# Antibody Fv mutations against an Actinobacillus UPF0033 domain-containing protein

Target sequence: MMEIRRLDFRGYMCPMPVLMAHRALKQLPPHTQILFRLNKQSDIRDFELLCDEMGLVLKEKRESEDEIQLVIVSLD

Starting Fv, with each chain numbered sequentially: VH: EVKLEESGGGLVQPGGSMKLSCAASGFTFSNYAMDWVRQSPEKGLEWVAEIFNKENNYAIHYAESVKGRFTVSRDDSKSSVYLQMNSLRAEDTGIYYCSGMEFDYWGQGTLVTVSA VL: QVVLTQSPGIMSASPGEKVTITCSASSSLFFMYWFQQKPGTSPKLWIYSTSNLASGVPARFRGSGSGTSYSLTISRMEAEDAATYYCQQHEFTPLTFGGGTKLEIK

Predicted structure:
């Protein structure tokens, strides 16, 4: 069963969310995932580029009136 | 305005069963995990169960103290989450809250009393 | 599981006093969350991600900490701040709460 870790970055402005995400994702075990909560001013493209650089999958991207949710997984 | 309303609590004998409901409004229910948390004088706040949204395969987790006895489920078309409680024990007594949007919002709670 | 230990369990403060409530974690976390609860009501999100005030929370509140040591501070106690405060982590399963700190007004 894949465990879902949750990190809420809504209180942080660019570039802090992607920097903190990079730290969390460097320690991501295989077959795990992290759900990130971001404020509406966050730049999802930073996370897309980070995933490409680290070889990770952006499994879910969901935008609502209130926030952005991203799920990033390691498939290895 | 986000609103969560629990219902279904009451008095039940040990070994009995009860089903709690939580109706949600004011947010896109299908985008969020939903959680049940209970509160008692002896144990304080205690997380009970969670169910994730469809995009996370409705993944379910239980506290060890309720695993095998409680079943959480959701109906996105009704914006509702449920807690089926079986084989109830005195230590299950407490106020049961549903919580949404990753604990941003809580209902008012419904009292469950398990007493002989 | 990550055990959260709050201190003190109960305290009193006079209006205008600085209040500090602590929460220690048995293992390292990214964030701590704080909830306020008044008698007869449900918990309310008060501070999220360690240091961010929830909507409507007065600016006299502050959250801080990292790793295994976190705190909630009220710069000047007000009567309306009397409540029970709970720390929580929902970063790792099972999700856990601290035992609570009951804050009373003198």
């Amino acid at each position: 069963m894949m465990e879902i870790r949750r990190l809420d970055f809504r209180g942080y402005m660019c570039p802090m969310p992607v920097l903190m995400a990079h730290r969390a994702l460097k320690q991501l075990p295989p077959h795990t995932q992290i759900l990130f909560r971001l404020n509406k001013q966050s730049d999802i493209r930073d996370f897309e580029l980070l995933c490409d650089e680290m070889g990770l999958v952006l499994k879910e991207k969901r935008e609502s009136e209130d926030e952005i949710q991203l799920v990033i997984v390691s498939l290895d | 305005e986000v609103k969560l309303e629990e219902s279904g609590g009451g008095l039940v004998q040990p070994g009995g069963s009860m089903k709690l409901s939580c109706a949600a409004s004011g947010f896109t229910f299908s985008n969020y995990a939903m959680d049940w948390v209970r509160q008692s004088p002896e144990k304080g706040l205690e997380w009970v169960a969670e169910i994730f949204n469809k995009e996370n395969n409705y993944a379910i987790h239980y506290a060890e103290s309720v695993k095998g006895r409680f079943t959480v489920s959701r109906d996105d078309s009704k914006s509702s989450v449920y807690l089926q409680m079986n084989s109830l024990r005195a230590e299950d007594t407490g106020i049961y809250y549903c919580s949404g949007m990753e604990f941003d919002y809580w209902g008012q709670g419904t009292l469950v009393t398990v007493s002989a | 599981q990550v055990v959260l230990t709050q201190s003190p369990g109960i305290m009193s403060a006079s209006p205008g006093e600085k209040v500090t409530i602590t929460c220690s974690a048995s293992s390292s976390l990214f964030f701590m969350y704080w909830f306020q609860q008044k008698p007869g009501t449900s918990p309310k999100l008060w501070i999220y991600s360690t240091s961010n005030l929830a909507s409507g929370v007065p600016a006299r509140f502050r959250g801080s900490g990292s790793g295994t040591s976190y705190s909630l501070t009220i710069s000047r106690m007000e009567a309306e701040d009397a409540a029970t405060y709970y720390c929580q982590q929902h970063e790792f399963t099972p999700l856990t709460f601290g035992g609570g700190t009951k804050l009373e007004i003198k």

All structures and outcomes here come from computational prediction, and none is a laboratory measurement.

## Round 1: heavy F52→D, M101→R, E102→D and light T93→Y

These mutations underperform badly in silico against the starting design, our first incumbent. Originally, heavy F52 packs against target I4 and R6, the heavy M101 backbone hydrogen-bonds to target R37, and heavy E102 forms a salt bridge with target R6. Light T93 only grazes target E3. The variant cannot be placed reliably. Shortening an acid and adding a positive charge near target arginines may both hurt, but neither is tested alone.

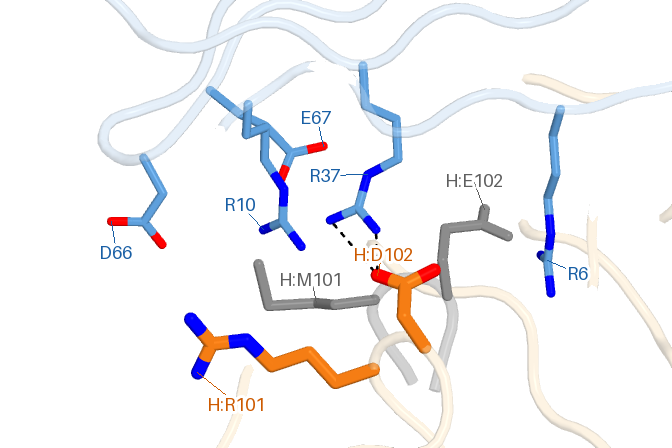
Heavy E102→D and M101→R with target R6, R10, R37, D66 and E67; in close-ups, old side chains are gray, new ones orange and target residues blue. Here and below, any dashes link polar atoms that lie close in one sampled model; the text goes by what most predictions agree on, which may be fewer bonds.

## Round 2: light F30→M

Predicted binding is stronger with light F30→M, which becomes the incumbent. The phenylalanine in CDR-L1 rests on target L7 alone. Methionine keeps that contact and adds target F9, plus M20 and A24 on the helix. A flexible, unbranched side chain probably settles into this hydrophobic patch more easily than a rigid ring.

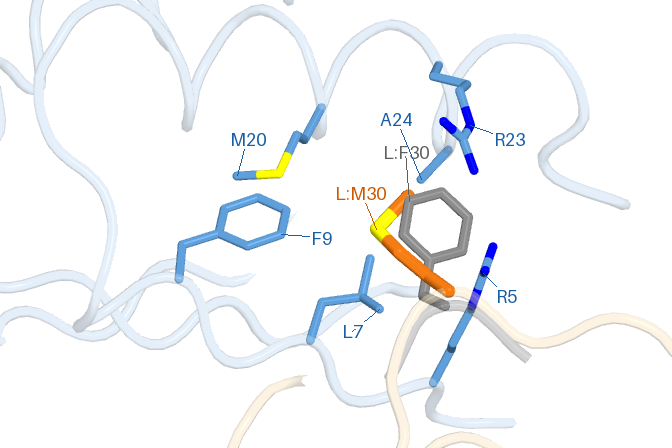
Light F30→M beside target L7, F9, M20 and A24.

## Round 3: light S49→D

Light S49→D is predicted to destabilize the complex severely and is dropped. This CDR-L2 serine hydrogen-bonds to the backbone of target D8, while its own backbone bonds to target Y12. No dependable pose emerges with aspartate. It may be that a carboxylate cannot replace the hydroxyl as a donor and is also repelled by target D8.

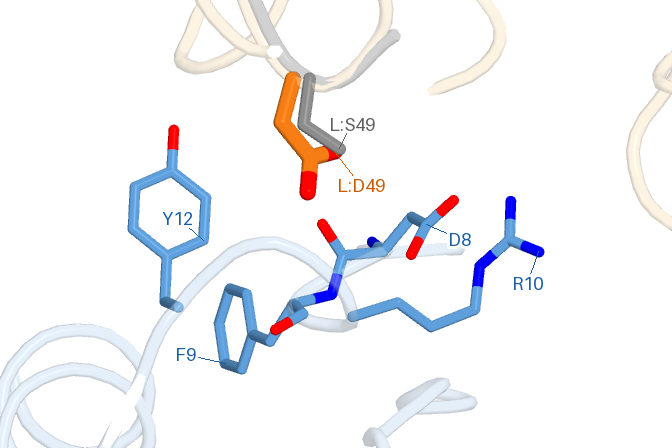
Light S49→D, laid onto the earlier design's pose, with target D8, F9, R10 and Y12.

## Round 4: light E91→D

By the score, light E91→D is far inferior to the incumbent. In CDR-L3, the glutamate lies against target R5 and L7, forms a salt bridge with R5 and makes a backbone-to-backbone hydrogen bond with target R6. Aspartate hardly reaches these residues, and heavy F52 also loses its packing on target R6. The charge is unchanged, so the missing methylene group is the likely problem.

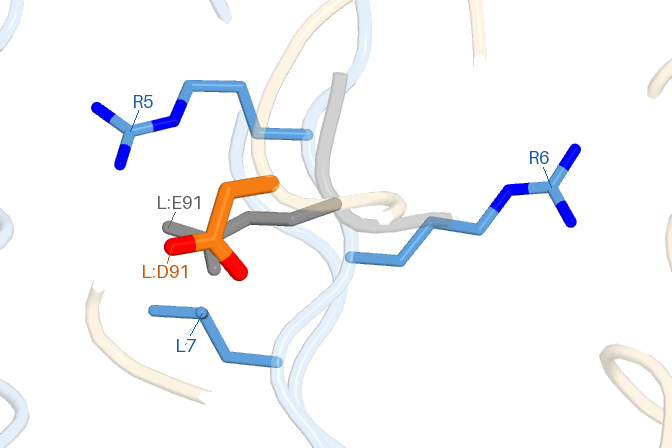
Light E91→D along target R5, R6 and L7.

## Round 5: light S51→D

Light S51→D is predicted to be harmless but no help, so the incumbent stays. The CDR-L2 serine just brushes target Y12, whereas aspartate hydrogen-bonds to it. At the edge of the interface, such a bond may do little more than replace one to water.

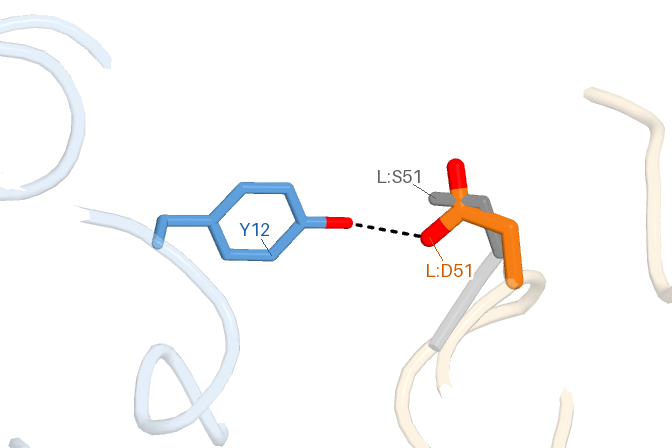
Light S51→D next to target Y12.

## Round 6: heavy F27→Y, F52→M and light M30→F, Y33→N

Predicted binding is much weaker with this set, which is discarded. Heavy M52 scarcely meets target I4 and R6, where phenylalanine packs, and the salt bridge from heavy D35 to target R6 disappears. Light F30 keeps target L7, F9 and M20 but loses A24. Light N33 gives up tyrosine's faint contact with target D8, and heavy position 27 has no lasting contact either way. Undoing round 2 plausibly explains part of the loss.

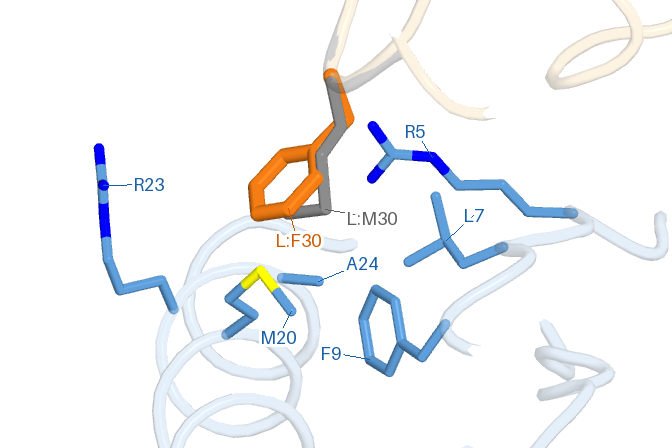
Light M30→F with target L7, F9, M20 and A24.

## Round 7: heavy F27→P, Y32→N, F52→W and light L95→I

This variant underperforms the incumbent in silico and is set aside. Heavy Y32 packs against and hydrogen-bonds to target E67, while the shorter asparagine only skims target Q69. Heavy W52 retains target I4 and R6 and adds L35. Light position 95 remains marginal to target R6, and heavy P27 makes no steady contact, though proline could distort CDR-H1. Any gain from the larger ring appears to be outweighed.

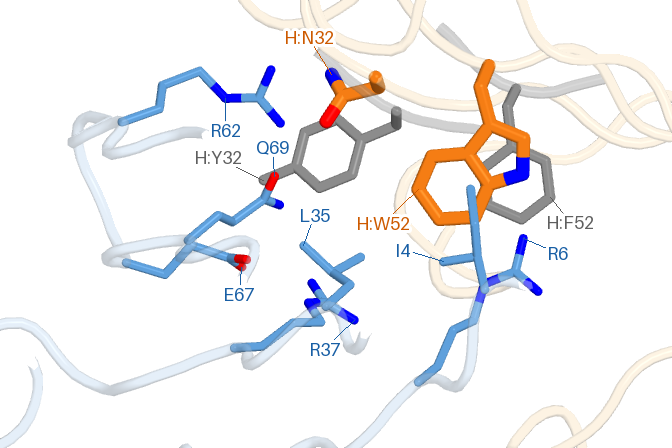
Heavy F52→W and Y32→N with target I4, R6, L35, E67 and Q69.

## Round 8: light L95→R

Light L95→R is predicted to stabilize the complex and gives a new incumbent. Leucine at this CDR-L3 position barely reaches target R6. Arginine packs against it, despite their like charges, and hydrogen-bonds to the backbone of target I4. Elsewhere, light H90 gains target R6, heavy Y32 gains target Q69, and heavy H61 bonds to the backbone of target M2. The benefit may reflect a general settling of the interface as much as arginine's own contacts.

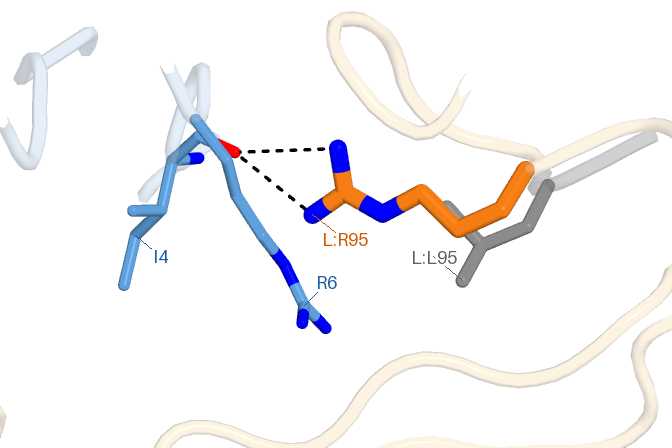
Light L95→R beside target I4 and R6.

## Round 9: heavy Y32→H and light M30→F, S49→W, N52→M

Together these mutations are predicted to be very harmful, and none is kept. The pose shifts. Light W49 trades serine's hydrogen bonds to target D8 and Y12 for packing on target M16, M20 and R23. Light position 52 moves from target G11 to R23, light F30 slides toward target Q27 and I34, and heavy H32 leaves target E67 and Q69. Tryptophan may be too bulky for the serine's site, although its effect is not isolated.

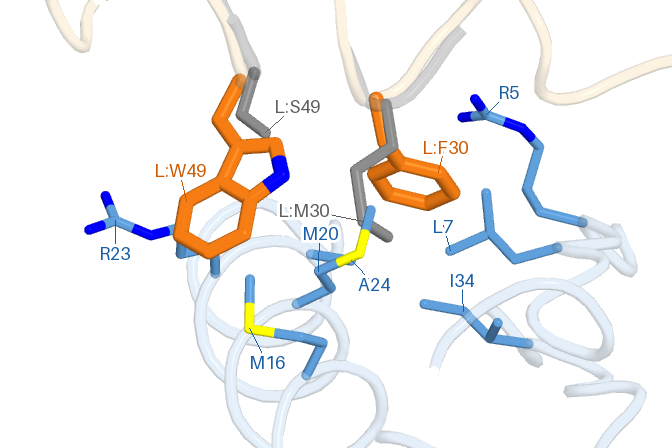
Light M30→F and S49→W, with the old binder laid onto the new pose, near target L7, M16, M20, R23 and I34.

## Round 10: heavy N31→Y, E55→Y, N57→L and light M30→W

The combination is inferior by the score, leaving the incumbent in place. Both new heavy tyrosines pack against target R62, but they replace a hydrogen bond from heavy N31 and a salt bridge from heavy E55 to that arginine. Heavy L57 loses a faint contact with target K59. Light W30 covers more of the helix, including target R23 and A24, while light S49 loses its bond to target Y12. Extra packing seems not to repay the lost polar contacts.

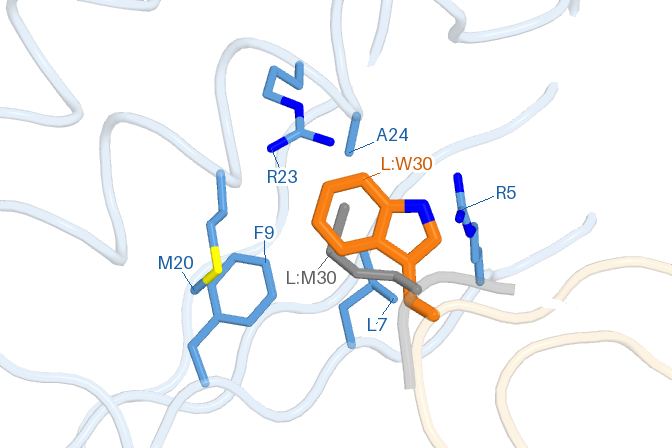
Light M30→W against target L7, F9, M20, R23 and A24.

## Round 11: light T93→Y

With light T93→Y alone, predicted binding is far weaker, so threonine stays. It hydrogen-bonds to target E3, whereas tyrosine packs on target E3 and I4 without that bond. The backbone pairing of light E91 with target R6 also breaks, as does the bond from heavy N31 to target Q69. The ring probably pushes CDR-L3 away from the target's first strand.

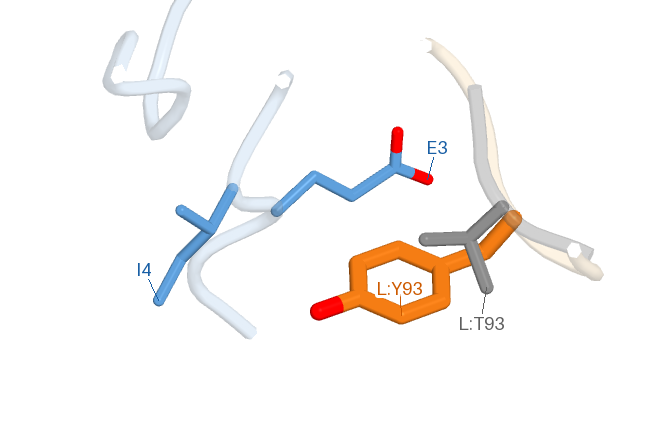
Light T93→Y at target E3 and I4.

## Round 12: heavy Y32→A, F103→Y and light F31→I, T93→S

This set underperforms by a wide margin in silico and is not carried forward. Heavy A32 no longer reaches target E67 or Q69, and neighboring heavy N31 lets go of target R62. Light I31 keeps target L7, D8 and F9 but lacks phenylalanine's reach to Y12 and M20. Light S93 loses the bond to target E3, and heavy Y103 loses a slight contact with target R6. New hydrogen bonds to target D8 apparently cannot offset the smaller side chains.

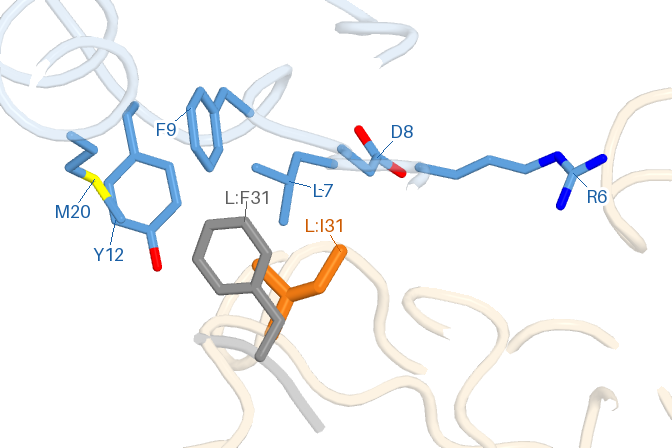
Light F31→I with target L7, D8, F9, Y12 and M20.

## Round 13: heavy D35→E

Predicted binding is about the same with heavy D35→E, and the incumbent holds. Either acid in CDR-H1 forms a salt bridge with target R6. Light T93 gains a backbone bond to target E3, while heavy Y32 and light Y33 each lose some packing. Charge seems to matter more than length here.

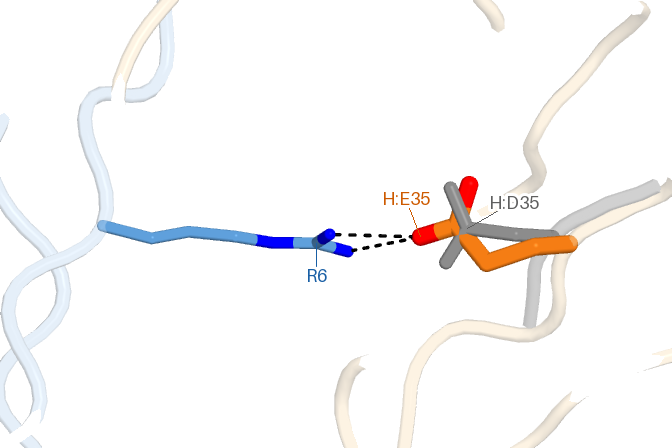
Heavy D35→E facing target R6.

## Round 14: heavy F103→Y

Heavy F103→Y is neither superior nor inferior by the score and is not adopted. Both rings in CDR-H3 only graze target R6, so the hydroxyl seems to add nothing. This suggests that the loss in round 12 comes mainly from the other mutations.

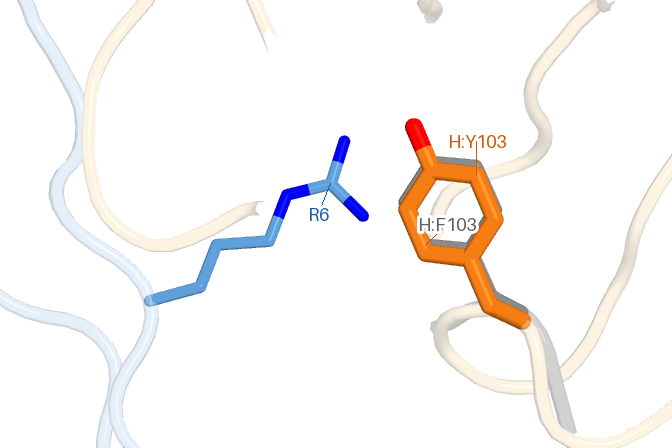
Heavy F103→Y near target R6.

## Round 15: light R95→I

In silico, light R95→I performs on a par with the incumbent, which keeps its arginine. Isoleucine gives up the bond to the backbone of target I4 and most contact with target R6, and heavy N31 and D35 lose their holds on target R62 and R6, respectively. Relief of like-charge repulsion might compensate, but the contacts do not explain why isoleucine matches arginine when leucine does not.

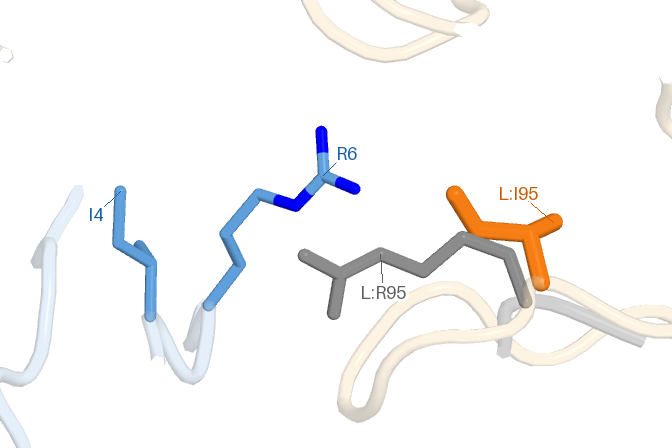
Light R95→I beside target I4 and R6.

## Round 16: heavy E55→D and light M32→I, H90→Q, E91→Q

These mutations outperform the incumbent in silico and are all kept. Light Q91 loses the salt bridge to target R5 but preserves the backbone pairing with R6 and the packing on L7. Read with round 4, this suggests that length matters more than charge there. Heavy D55 still bridges to target R62, though it sits close to the like-charged E60. Light Q90 has less contact with target R6 than histidine does, and light position 32 has no steady contact before or after. Heavy T28 gains a hydrogen bond to target E65. No single mutation can be credited.

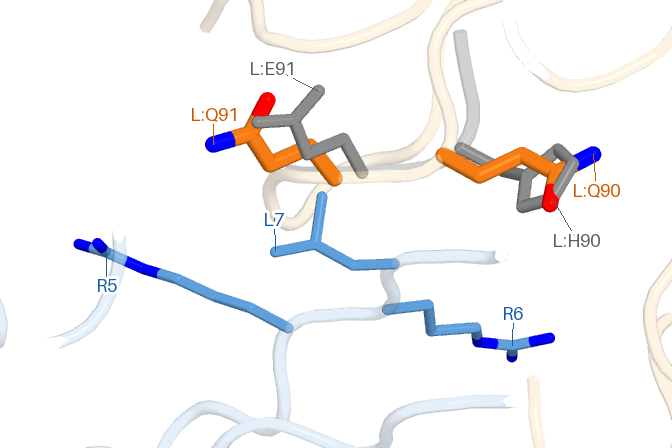
Light E91→Q and H90→Q along target R5, R6 and L7.

## The resulting design

The round 16 variant is the best overall, with a confidently modelled interface and far stronger predicted binding than the start. It carries heavy E55→D and light F30→M, M32→I, H90→Q, E91→Q and L95→R.

Final Fv: VH: EVKLEESGGGLVQPGGSMKLSCAASGFTFSNYAMDWVRQSPEKGLEWVAEIFNKDNNYAIHYAESVKGRFTVSRDDSKSSVYLQMNSLRAEDTGIYYCSGMEFDYWGQGTLVTVSA VL: QVVLTQSPGIMSASPGEKVTITCSASSSLMFIYWFQQKPGTSPKLWIYSTSNLASGVPARFRGSGSGTSYSLTISRMEAEDAATYYCQQQQFTPRTFGGGTKLEIK

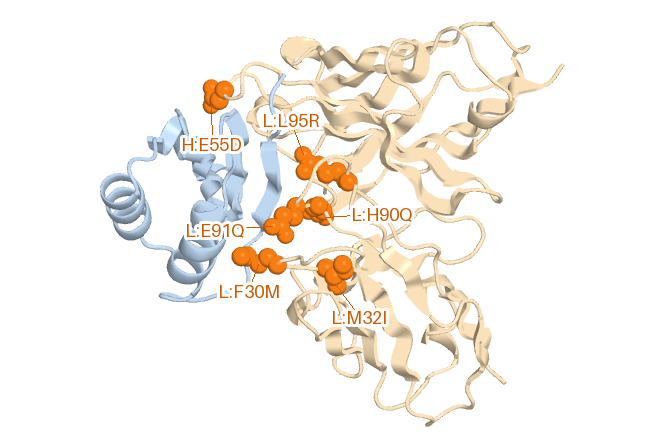
The whole final complex, with the target pale blue, the binder pale orange and side chains that differ from the start as orange spheres.

## What the target wants from a binder

The predictions favor acids facing the target's arginines: heavy D35, E50 and E102 around R6, heavy D104 at R10 and R37, and heavy D55 at R62, supported by hydrogen bonding from heavy N31. They favor flexible light M30 and aromatic light F31 on the hydrophobic patch around target L7, F9 and M20. Heavy Y32 at target E67 and heavy F52 at target I4 also look worth keeping, though they are only changed in combinations.

Along the target's first strand, the preferred residues are a side chain of glutamine or glutamate length at light 91, threonine at light 93, and arginine or isoleucine at light 95. The small hydroxyl of light S49 suits the backbone of target D8.

The clearest things to avoid are aspartate at light 49 or 91 and tyrosine at light 93. Bulkier side chains that add packing at the expense of existing hydrogen bonds and salt bridges generally come with weaker predicted binding.